Shaping an antibody interface on a helical site of a DUF3606 protein

A surface that mixes charged and nonpolar side chains poses a chemical problem: a binder must cover the nonpolar groups without stranding a charge away from both water and a partner. The helical site considered here, on a DUF3606 domain-containing protein from Azospirillum, is such a surface. Every structure and outcome that follows comes from a model's prediction, and none from an experiment.

The target sequence is: MEHDDMTKKKGGELEIIARQFGFARDQLSAVADRMERAGFGDLAGEVRLLAGSAQFFLGEFERERGNAPTVEA

The starting antibody Fv is: VH: QVQLQESGPGLVKPSETLSLTCTVSGYDSRRLRAWGWIRQPPGKGLEWIGSILTLGLTFYNPSLKTRVTISVDTSKNQFSLKLSSVTAADTAVYYCARVKRYWNLGSRHLVTYFDIWGQGTMVTVSS VL: QSALTQPPSASGSPGQSVTISCTGTSSNIGGGGYVSWYQQHPGKAPKLMIYEDSKRASGVPDRFSGSKSGNTASLTVSGLQAEDEADYYCSSIDSSDNAVFGGGTKLTVL

The two are predicted to dock like this:
């Protein structure tokens, strides 16, 4: 029982991390869209590049946790 | 106006390293940008080699990944390509390009395309 | 060789319309991967024409239009002019964030 709870808690934590990464990526993209509408298109382009980078790191995290020994991803 | 120009040797011997530099003009090197290398063998289509963000994050074509290094020198407004252990199959016109790369929130997909290209440089791999 | 399939050639007379197809798989276009289109005249570098499936790059005439449905993207060139004679390449992003290109289509204007 306690072992199963700790295993599920680790799996749940990894999922929370992935969701928070996705939220950060989405917020950077949303901010960039607002910046472009406000007339800051060139700077918005840089912020969009940050959003793309966040997606890259989310992808790397997903690959690494898929290789780690866990009960469930 | 942003312009890109490739430079480097046009002839490289088999098993050696192909080394090219792209010089970027007409823009502030402190701004975040993404850059890429694309090649085109004679009479054939385009092949993406890899991309780099100004901060050093790299993305490589899996078929070339073990032989490719892309780097950026922001102090010189330059980025470079090194392709090791070349063979005749690496003979191509090499283009540098500005990469647009971002996350489209509505579709939840990554977008990547190449909006500004250099004129290209021919690299021949021959004894 | 090419991850995206294009017809090797296409042709039309001045003033007519031609559509060039670009067919991928569920790992790229069919999975929602965005398409861009490039024009390449002989001896010249490619030039971006269309991005995000249907958006025209700056300075590209509105007779160039793009669309996508399922696994297939299309570039339509209407009101054909002699200068439209070129090679056309599509590109997309696969599920591993790799850029992939079509094999190219030679457009002839007659």
């Amino acid at each position: 029982m306690e072992h199963d709870d700790m295993t599920k808690k680790k799996g749940g934590e990894l999922e929370i991390i992935a969701r928070q990464f996705g939220f950060a990526r989405d917020q950077l993209s949303a901010v960039a869209d607002r910046m472009e509408r406000a007339g800051f298109g060139d700077l918005a382009g840089e912020v969009r590049l940050l959003a793309g980078s966040a997606q890259f790191f989310l992808g790397e995290f997903e690959r690494e946790r898929g290789n780690a020994p866990t009960v469930e991803a | 106006q942003v312009q890109l120009q490739e430079s480097g040797p046009g002839l490289v011997k088999p098993s050696e390293t192909l080394s090219l530099t792209c010089t970027v003009s007409g823009y502030d090197s402190r701004r975040l940008r993404a850059w890429g290398w694309i090649r085109q063998p004679p009479g054939k289509g385009l092949e993406w080699i890899g991309s780099i963000l100004t901060l050093g994050l790299t993305f490589y074509n899996p078929s070339l990944k073990t032989r490719v290094t892309i780097s950026v020198d922001t102090s010189k407004n330059q980025f470079s390509l090194k392709l090791s252990s070349v063979t005749a199959a690496d003979t191509a016109v090499y283009y540098c390009a500005r990469v647009k790369r971002y996350w489209n929130l509505g579709s939840r997909h990554l977008v990547t395309y190449f909006d500004i290209w250099g004129q290209g440089t021919m690299v021949t791999v021959s004894s | 060789q090419s991850a995206l399939t294009q017809p090797p050639s296409a042709s039309g007379s001045p003033g007519q319309s031609v559509t060039i197809s670009c067919t991928g798989t569920s790992s790229n276009i069919g999975g929602g991967g965005y398409v861009s289109w490039y024009q390449q005249h002989p001896g010249k570098a490619p030039k971006l024409m269309i991005y995000e499936d249907s958006k025209r790059a700056s300075g590209v005439p509105d007779r160039f239009s793009g669309s996508k449905s399922g696994n297939t993207a299309s570039l339509t060139v209407s009101g054909l002019q002699a200068e439209d004679e070129a090679d056309y390449y599509c590109s997309s992003i696969d599920s591993s964030d790799n850029a992939v290109f079509g094999g190219g289509t030679k457009l002839t204007v007659l």

Residues are numbered sequentially along each chain, not by an antibody scheme. The starting design, which has no reliable modelled pose on the target, serves as the first running best.

(1) The first mutant carries heavy-chain Phe59Tyr/Arg101Lys/Leu105Tyr/Leu110Pro, one edit in CDR-H2 and three in CDR-H3. None of the old residues has an assignable contact. With these edits, predicted binding weakens. The mutant also lacks a reliable pose, so contacts cannot explain the decline.

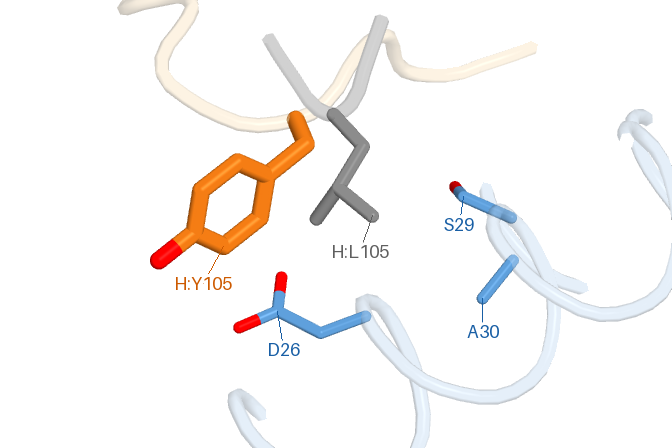
Heavy-chain Leu105Tyr near target Asp26, Ser29 and Ala30, with the old side chain in gray, the new one in orange and target residues in blue. In every panel, a dashed line is a polar contact in that particular model; the discussion ignores those that don't recur across predictions.

(2) Heavy-chain Leu57Met/Trp103Ser makes a CDR-H2 side chain more flexible and removes a large ring from CDR-H3, again at positions without known partners. So edited, the binder is expected to bind less strongly. Its placement remains uncertain, and neither edit can be singled out.

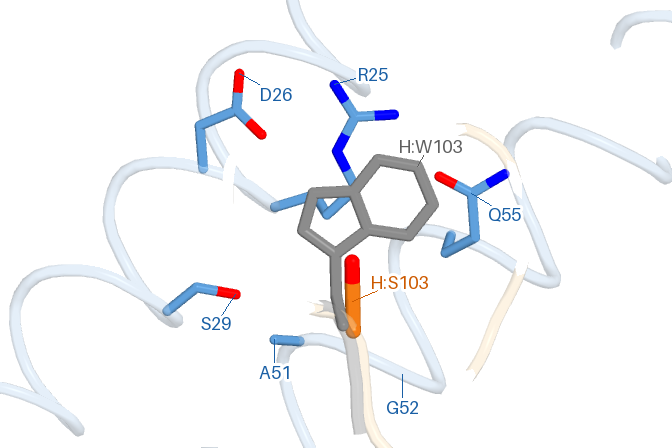
Heavy-chain Trp103Ser with target Arg25, Asp26, Ser29, Ala51, Gly52 and Gln55.

(3) Heavy-chain Arg31Asn replaces a CDR-H1 arginine, whose contacts are as yet undefined, with a short neutral amide. The edit weakens predicted binding. The positive charge may be useful, but without a dependable pose this is conjecture.

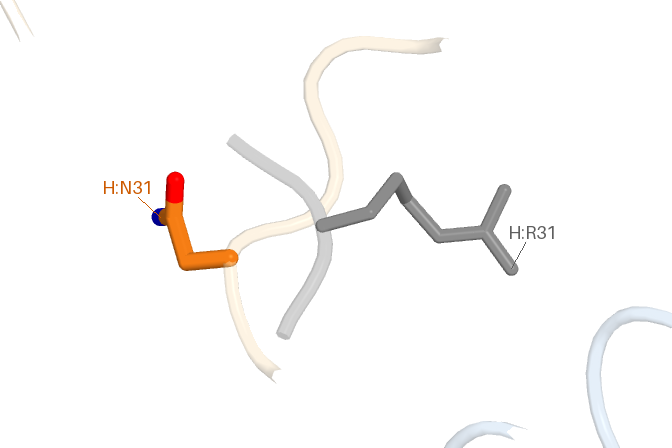
Heavy-chain Arg31Asn, with the old binder laid onto the new pose and no target residue near enough to draw.

(4) Heavy-chain Ala34Leu enlarges a CDR-H1 alanine that has no established contact. With Ala34Leu, predicted binding improves greatly. A defined pose emerges, in which the leucine rests against target Leu49. The longer side chain plausibly reaches a nonpolar surface that a methyl group cannot, helping to seat the antibody. This mutant becomes the running best.

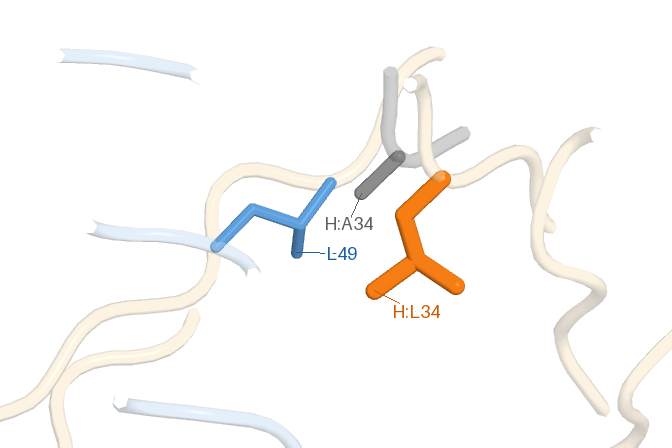
Heavy-chain Ala34Leu beside target Leu49.

(5) Heavy-chain Leu32Trp/Tyr102Trp introduces two indole rings. In CDR-H1, Leu32 lies against target Glu46, Leu49 and Leu50, and its backbone hydrogen-bonds to Glu46; in CDR-H3, Tyr102 leans on target Arg48. If edited this way, the binder is predicted to bind far less strongly. The pose is no longer reliable, perhaps because one or both rings are too bulky for the space available.

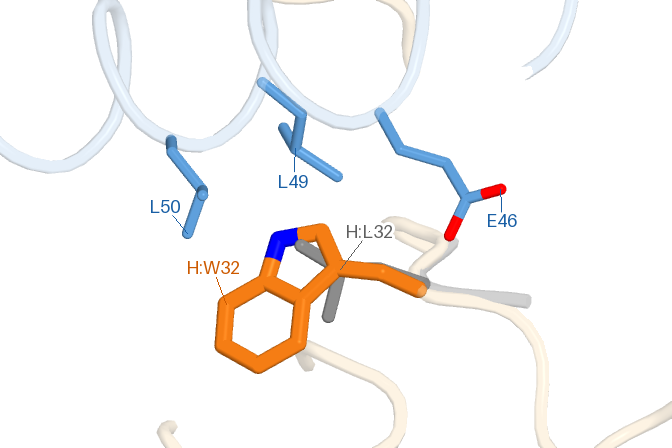
Heavy-chain Leu32Trp with target Glu46, Leu49 and Leu50.

(6) Heavy-chain Leu32Ala shortens the same leucine, the one touching target Glu46, Leu49 and Leu50. This single edit weakens modelled binding. The alanine keeps no consistent contact with the target. Although alanine retains the backbone groups needed for the hydrogen bond, the leucine side chain appears necessary to hold this part of the loop against the helix.

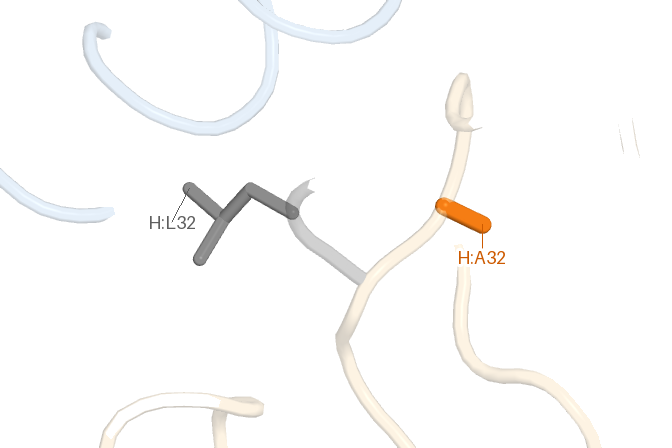
Heavy-chain Leu32Ala, with the old binder laid onto the new pose and no target residue within drawing range.

(7) Heavy-chain Leu105Phe/Arg108Ser alters two CDR-H3 residues. Leu105 covers target Asp26 and Ala30, while Arg108 forms a salt bridge with Asp26 despite lying near the like charge of target Arg25. With this pair, computed binding weakens sharply, and no trustworthy pose remains. Serine cannot replace the salt bridge, which may outweigh any relief of repulsion, although the new phenyl ring could also be responsible.

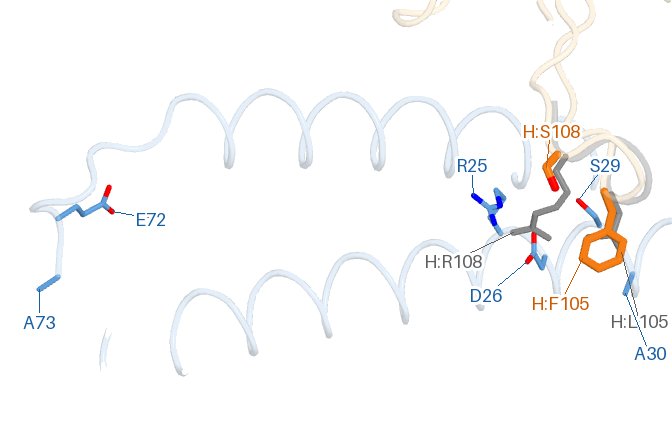
Heavy-chain Leu105Phe/Arg108Ser near target Arg25, Asp26, Ser29 and Ala30.

(8) This mutant combines heavy-chain Leu32Phe/Leu34Thr/Tyr102Phe with light-chain Ser95Ala. The two leucines share target Leu49, with Leu32 also meeting Glu46 and Leu50. Tyr102 touches target Arg48, and the backbone of Ser95, in CDR-L3, hydrogen-bonds to target Arg63. The edited binder is expected to bind much less strongly. It has no dependable pose; disturbing both leucines at once is a likely cause, though not an isolated one.

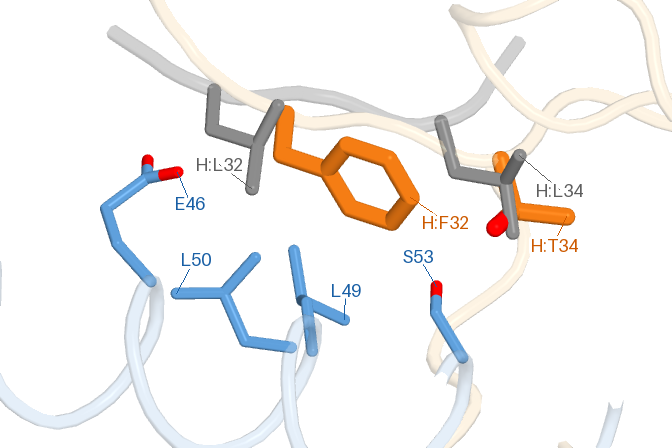
Heavy-chain Leu32Phe/Leu34Thr with target Glu46, Leu49, Leu50 and Ser53.

(9) Heavy-chain Arg101Met/Tyr102Ser changes neighbours in CDR-H3. Arg101 lies across target Leu49, Gly52 and Phe56 and hydrogen-bonds to Ser53, while Tyr102 contacts target Arg48. The pair improves predicted binding. Met101 retains Leu49 and Gly52, Ser102 still meets Arg48, and heavy-chain Trp103 and Leu105 both gain packing against target Ser29. Lost are the Ser53 hydrogen bond, the contact of heavy-chain Phe59 with target Phe57, and the bond from light-chain Ser95 to target Arg63. Methionine may suit this nonpolar patch by covering it without burying a charge, and serine may let the loop settle, but their contributions cannot be separated. Both are carried into the new running best.

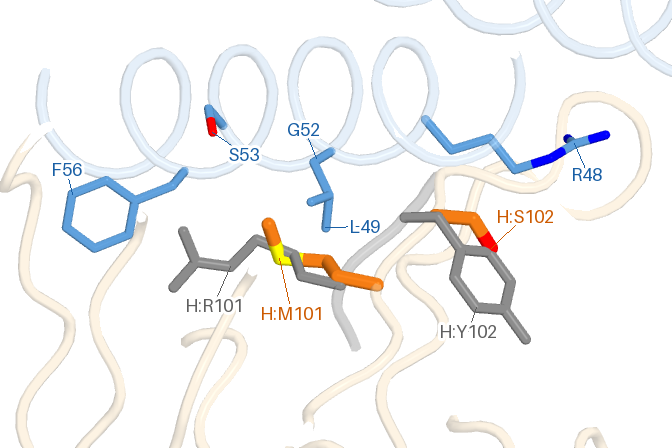
Heavy-chain Arg101Met/Tyr102Ser with target Arg48, Leu49, Gly52, Ser53 and Phe56.

(10) Heavy-chain Thr58Tyr/Trp103Ser changes a CDR-H2 threonine with no persistent contact and a tryptophan with several. Trp103 lies against target Arg25, Ser29 and Gln55, hydrogen-bonds to Asp26, and bonds through its backbone to Ser29. With these edits, predicted binding falls steeply and the pose becomes unreliable. Removal of the indole is the more probable cause, since serine cannot span those residues.

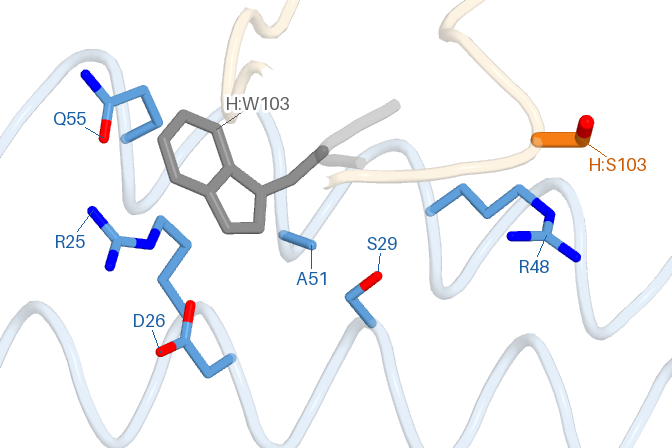
Heavy-chain Trp103Ser, with the mutant laid onto the earlier pose, near target Arg25, Asp26, Ser29 and Gln55.

(11) The next edits are heavy-chain Arg33Tyr/Leu34Tyr/Leu57Phe/Thr58Arg. Arg33 forms a salt bridge with target Asp42, Leu34 touches target Leu49, Leu57 touches target Phe57, and Thr58 has no regular partner. With all four, the binder is modelled to bind far less strongly. Tyr33 only grazes Leu49, whereas Tyr34 keeps that contact and hydrogen-bonds to target Ser53. The new ring at position 57 meets target Phe56 and Glu60, and Arg58 finds no partner. Meanwhile heavy-chain Leu32 loses its packing on Glu46, and heavy-chain Leu53 and Met101 leave Leu49. The added contacts apparently cannot repay the lost salt bridge and looser packing.

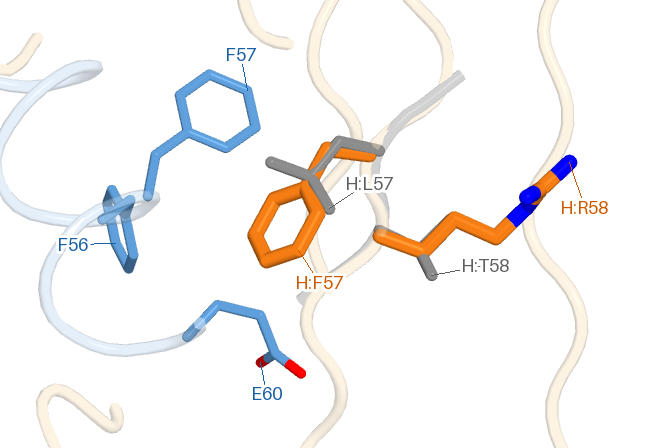
Heavy-chain Leu57Phe/Thr58Arg, with the old binder laid onto the new pose, beside target Phe56, Phe57 and Glu60.

(12) Heavy-chain Arg33Ala/Leu57Ile/Met101Asn/Leu105Ser replaces residues that respectively pair with target Asp42, touch Phe57, cover Leu49 and Gly52, and lie along Asp26, Ser29 and Ala30. The set greatly weakens predicted binding. Ile57 preserves its contact, but Ala33 merely brushes Leu49, and Asn101 scarcely reaches Arg48, Leu49 and Gly52. Ser105 trades its packing for a hydrogen bond to Asp26, and heavy-chain Trp103 no longer packs against Ser29. The shorter side chains probably leave too much surface uncovered, besides forfeiting the salt bridge.

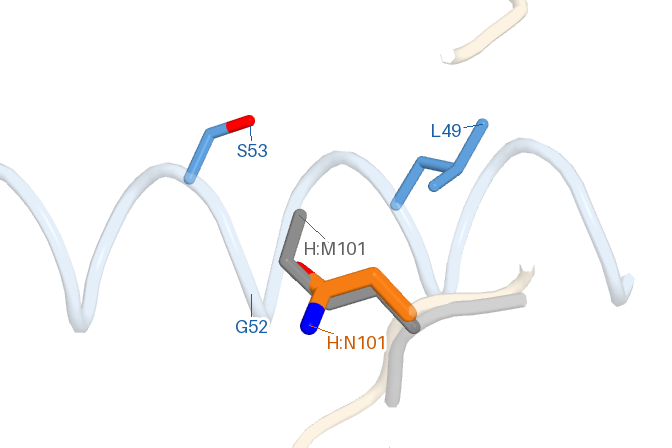
Heavy-chain Met101Asn with target Leu49, Gly52 and Ser53.

(13) Heavy-chain Thr112Ile changes a CDR-H3 threonine that makes no lasting contact. With Thr112Ile, predicted binding holds roughly steady. The isoleucine reaches target Phe56, a chemically reasonable partner, but this extra contact brings no evident gain. The running best is unchanged.

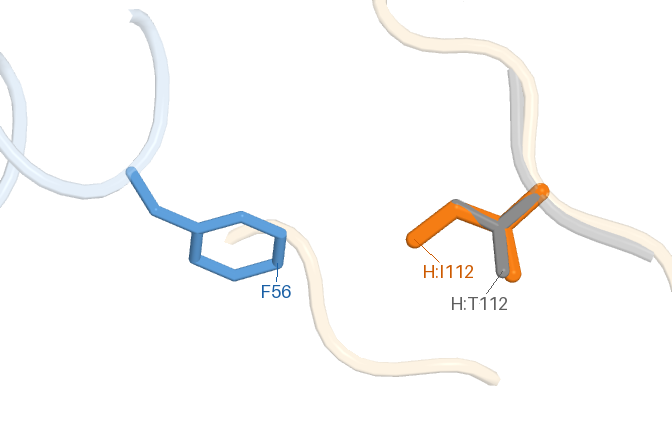
Heavy-chain Thr112Ile beside target Phe56.

(14) Heavy-chain Leu32His/Arg33Tyr/Leu34Trp/Trp103Gln replaces the CDR-H1 stretch that engages target Asp42, Glu46, Leu49 and Leu50, together with the tryptophan spanning target Arg25, Asp26, Ser29 and Gln55. Thus edited, the binder is expected to bind much less strongly. No credible pose survives, presumably because two separate contact regions are disrupted together.

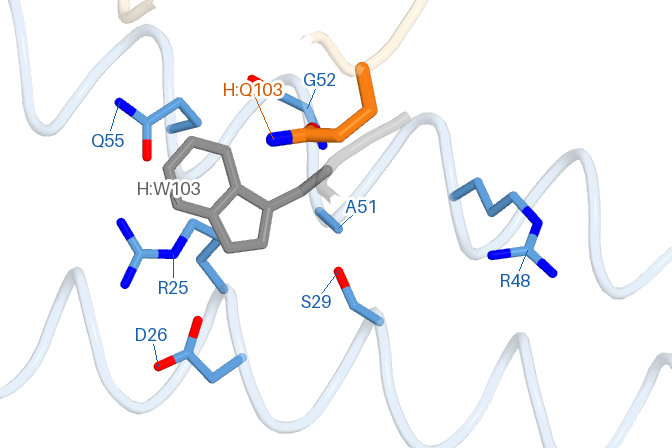
Heavy-chain Trp103Gln among target Arg25, Asp26, Ser29, Ala51 and Gln55.

(15) Heavy-chain Leu57Ile/Phe59Tyr/Thr112Ile is joined by light-chain Asp97Gly. Leu57 contacts target Phe57, Phe59 contacts target Phe56, Thr112 has no steady partner, and Asp97, in CDR-L3, hydrogen-bonds to target Gln55. The combination improves predicted binding. Ile57 and Tyr59 keep their predecessors' partners, Ile112 adds packing on Phe56, and Gly97 gives up the hydrogen bond and just skims Phe56. A closer fit around the two target rings, or removal of a nearby carboxylate, could account for the gain. Since Thr112Ile alone changed little, the other edits probably contribute. All four enter the running best.

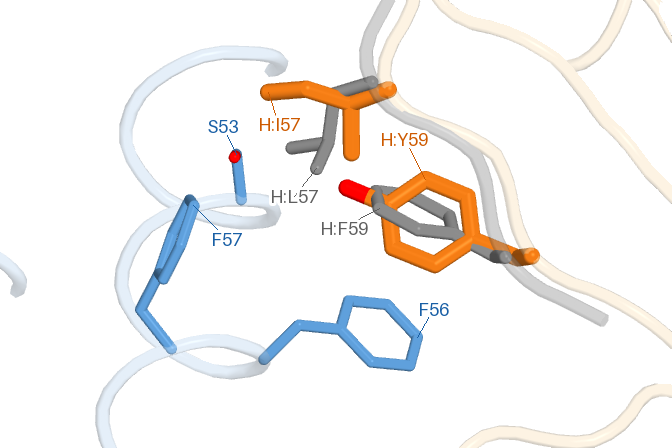
Heavy-chain Leu57Ile/Phe59Tyr with target Ser53, Phe56 and Phe57.

(16) In heavy-chain Arg33Lys/Ser102His/Trp103Phe/Leu105Arg, the outgoing Arg33 pairs with target Asp42 and Ser102 touches target Arg48. Trp103 engages target Arg25, Asp26, Ser29, Ala51 and Gln55, while Leu105 covers Asp26, Ser29 and Ala30. With these edits, computed binding weakens greatly. His102 keeps Arg48, and Arg105 adds a salt bridge to target Asp33 without losing its packing. However, Lys33 only grazes target Leu49, and Phe103 retains just Arg25 and Gln55, with neither hydrogen bond. The salt bridges from heavy-chain Arg31 to Asp42 and from heavy-chain Arg108 to Asp26 also disappear. One new ion pair seems poor compensation for three lost ones and a smaller ring.

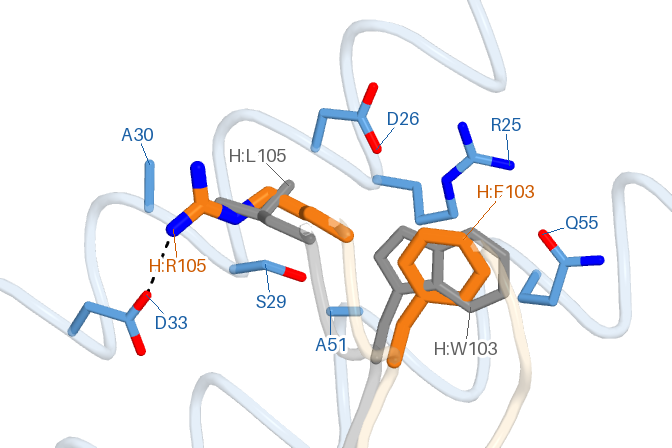
Heavy-chain Trp103Phe/Leu105Arg with target Arg25, Asp26, Ser29, Ala30, Asp33 and Gln55.

(17) Heavy-chain Arg31His/Leu53Met/Met101Leu/Arg108Lys alters all three heavy-chain loops. Arg31 forms salt bridges with target Asp42 and Glu46, Leu53 touches target Leu49, Met101 here covers Leu49, Gly52 and Phe56, and Arg108 pairs with target Asp26. The edited binder is predicted to bind far less strongly. Met53 and Lys108 preserve the old contacts, but Leu101 misses Phe56, and His31 offers only packing and a hydrogen bond at Glu46. Heavy-chain Arg33 also loses Asp42, while heavy-chain Leu32 and Trp103 lose packing on Glu46 and Ser29, respectively. The loss of the CDR-H1 salt bridges is a plausible cause, consistent with the earlier decline for Arg31Asn.

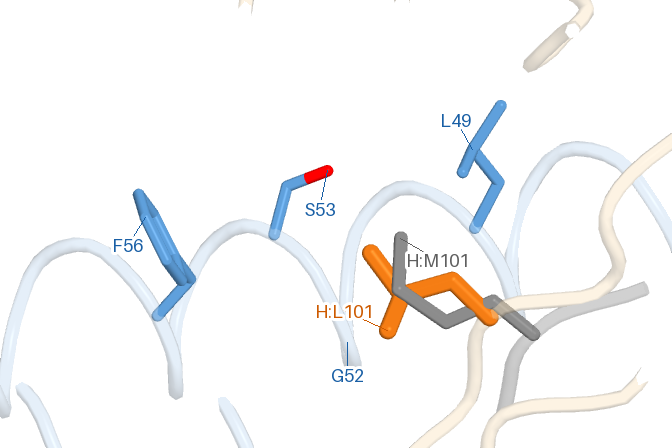
Heavy-chain Met101Leu with target Leu49, Gly52, Ser53 and Phe56.

The best design overall is mutant 15, which carries heavy-chain Ala34Leu/Leu57Ile/Phe59Tyr/Arg101Met/Tyr102Ser/Thr112Ile and light-chain Asp97Gly. Its predicted binding is far better than that of the starting design, although confidence in the modelled interface is only moderate.

Its sequence is: VH: QVQLQESGPGLVKPSETLSLTCTVSGYDSRRLRLWGWIRQPPGKGLEWIGSILTLGITYYNPSLKTRVTISVDTSKNQFSLKLSSVTAADTAVYYCARVKMSWNLGSRHLVIYFDIWGQGTMVTVSS VL: QSALTQPPSASGSPGQSVTISCTGTSSNIGGGGYVSWYQQHPGKAPKLMIYEDSKRASGVPDRFSGSKSGNTASLTVSGLQAEDEADYYCSSIDSSGNAVFGGGTKLTVL

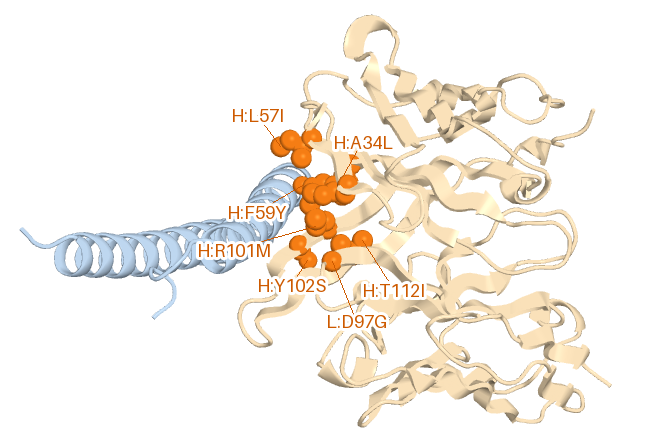
The whole final complex, with the target in pale blue, the binder in pale orange and side chains that differ from the start as orange spheres.

For this target, the predictions favor a nonpolar centre flanked by positive charge, all supplied by the heavy chain. Target Leu49 is covered by heavy-chain Leu32, Leu34, Leu53 and Met101, with the strongest single-edit evidence supporting leucine at 32 and 34. Target Phe56 and Phe57 accept hydrophobic or aromatic partners in heavy-chain Ile57, Tyr59, Met101, Leu110 and Ile112, while the small Ser102 suffices beside target Arg48. On one flank, heavy-chain Arg31 and Arg33 meet the acidic pair of target Asp42 and Glu46. On the other, heavy-chain Trp103, Leu105 and Arg108 provide a broad hydrogen-bonding ring, aliphatic packing and a salt bridge around target Asp26 and Ser29.

The predictions disfavor shrinking heavy-chain Leu32 and, on the less certain evidence of combined edits, placing rings at 32 to 34, replacing Trp103 or giving up the flanking arginines, even for lysine at 33. They favor preserving this set of contacts over adding a hydrogen bond or salt bridge at its expense.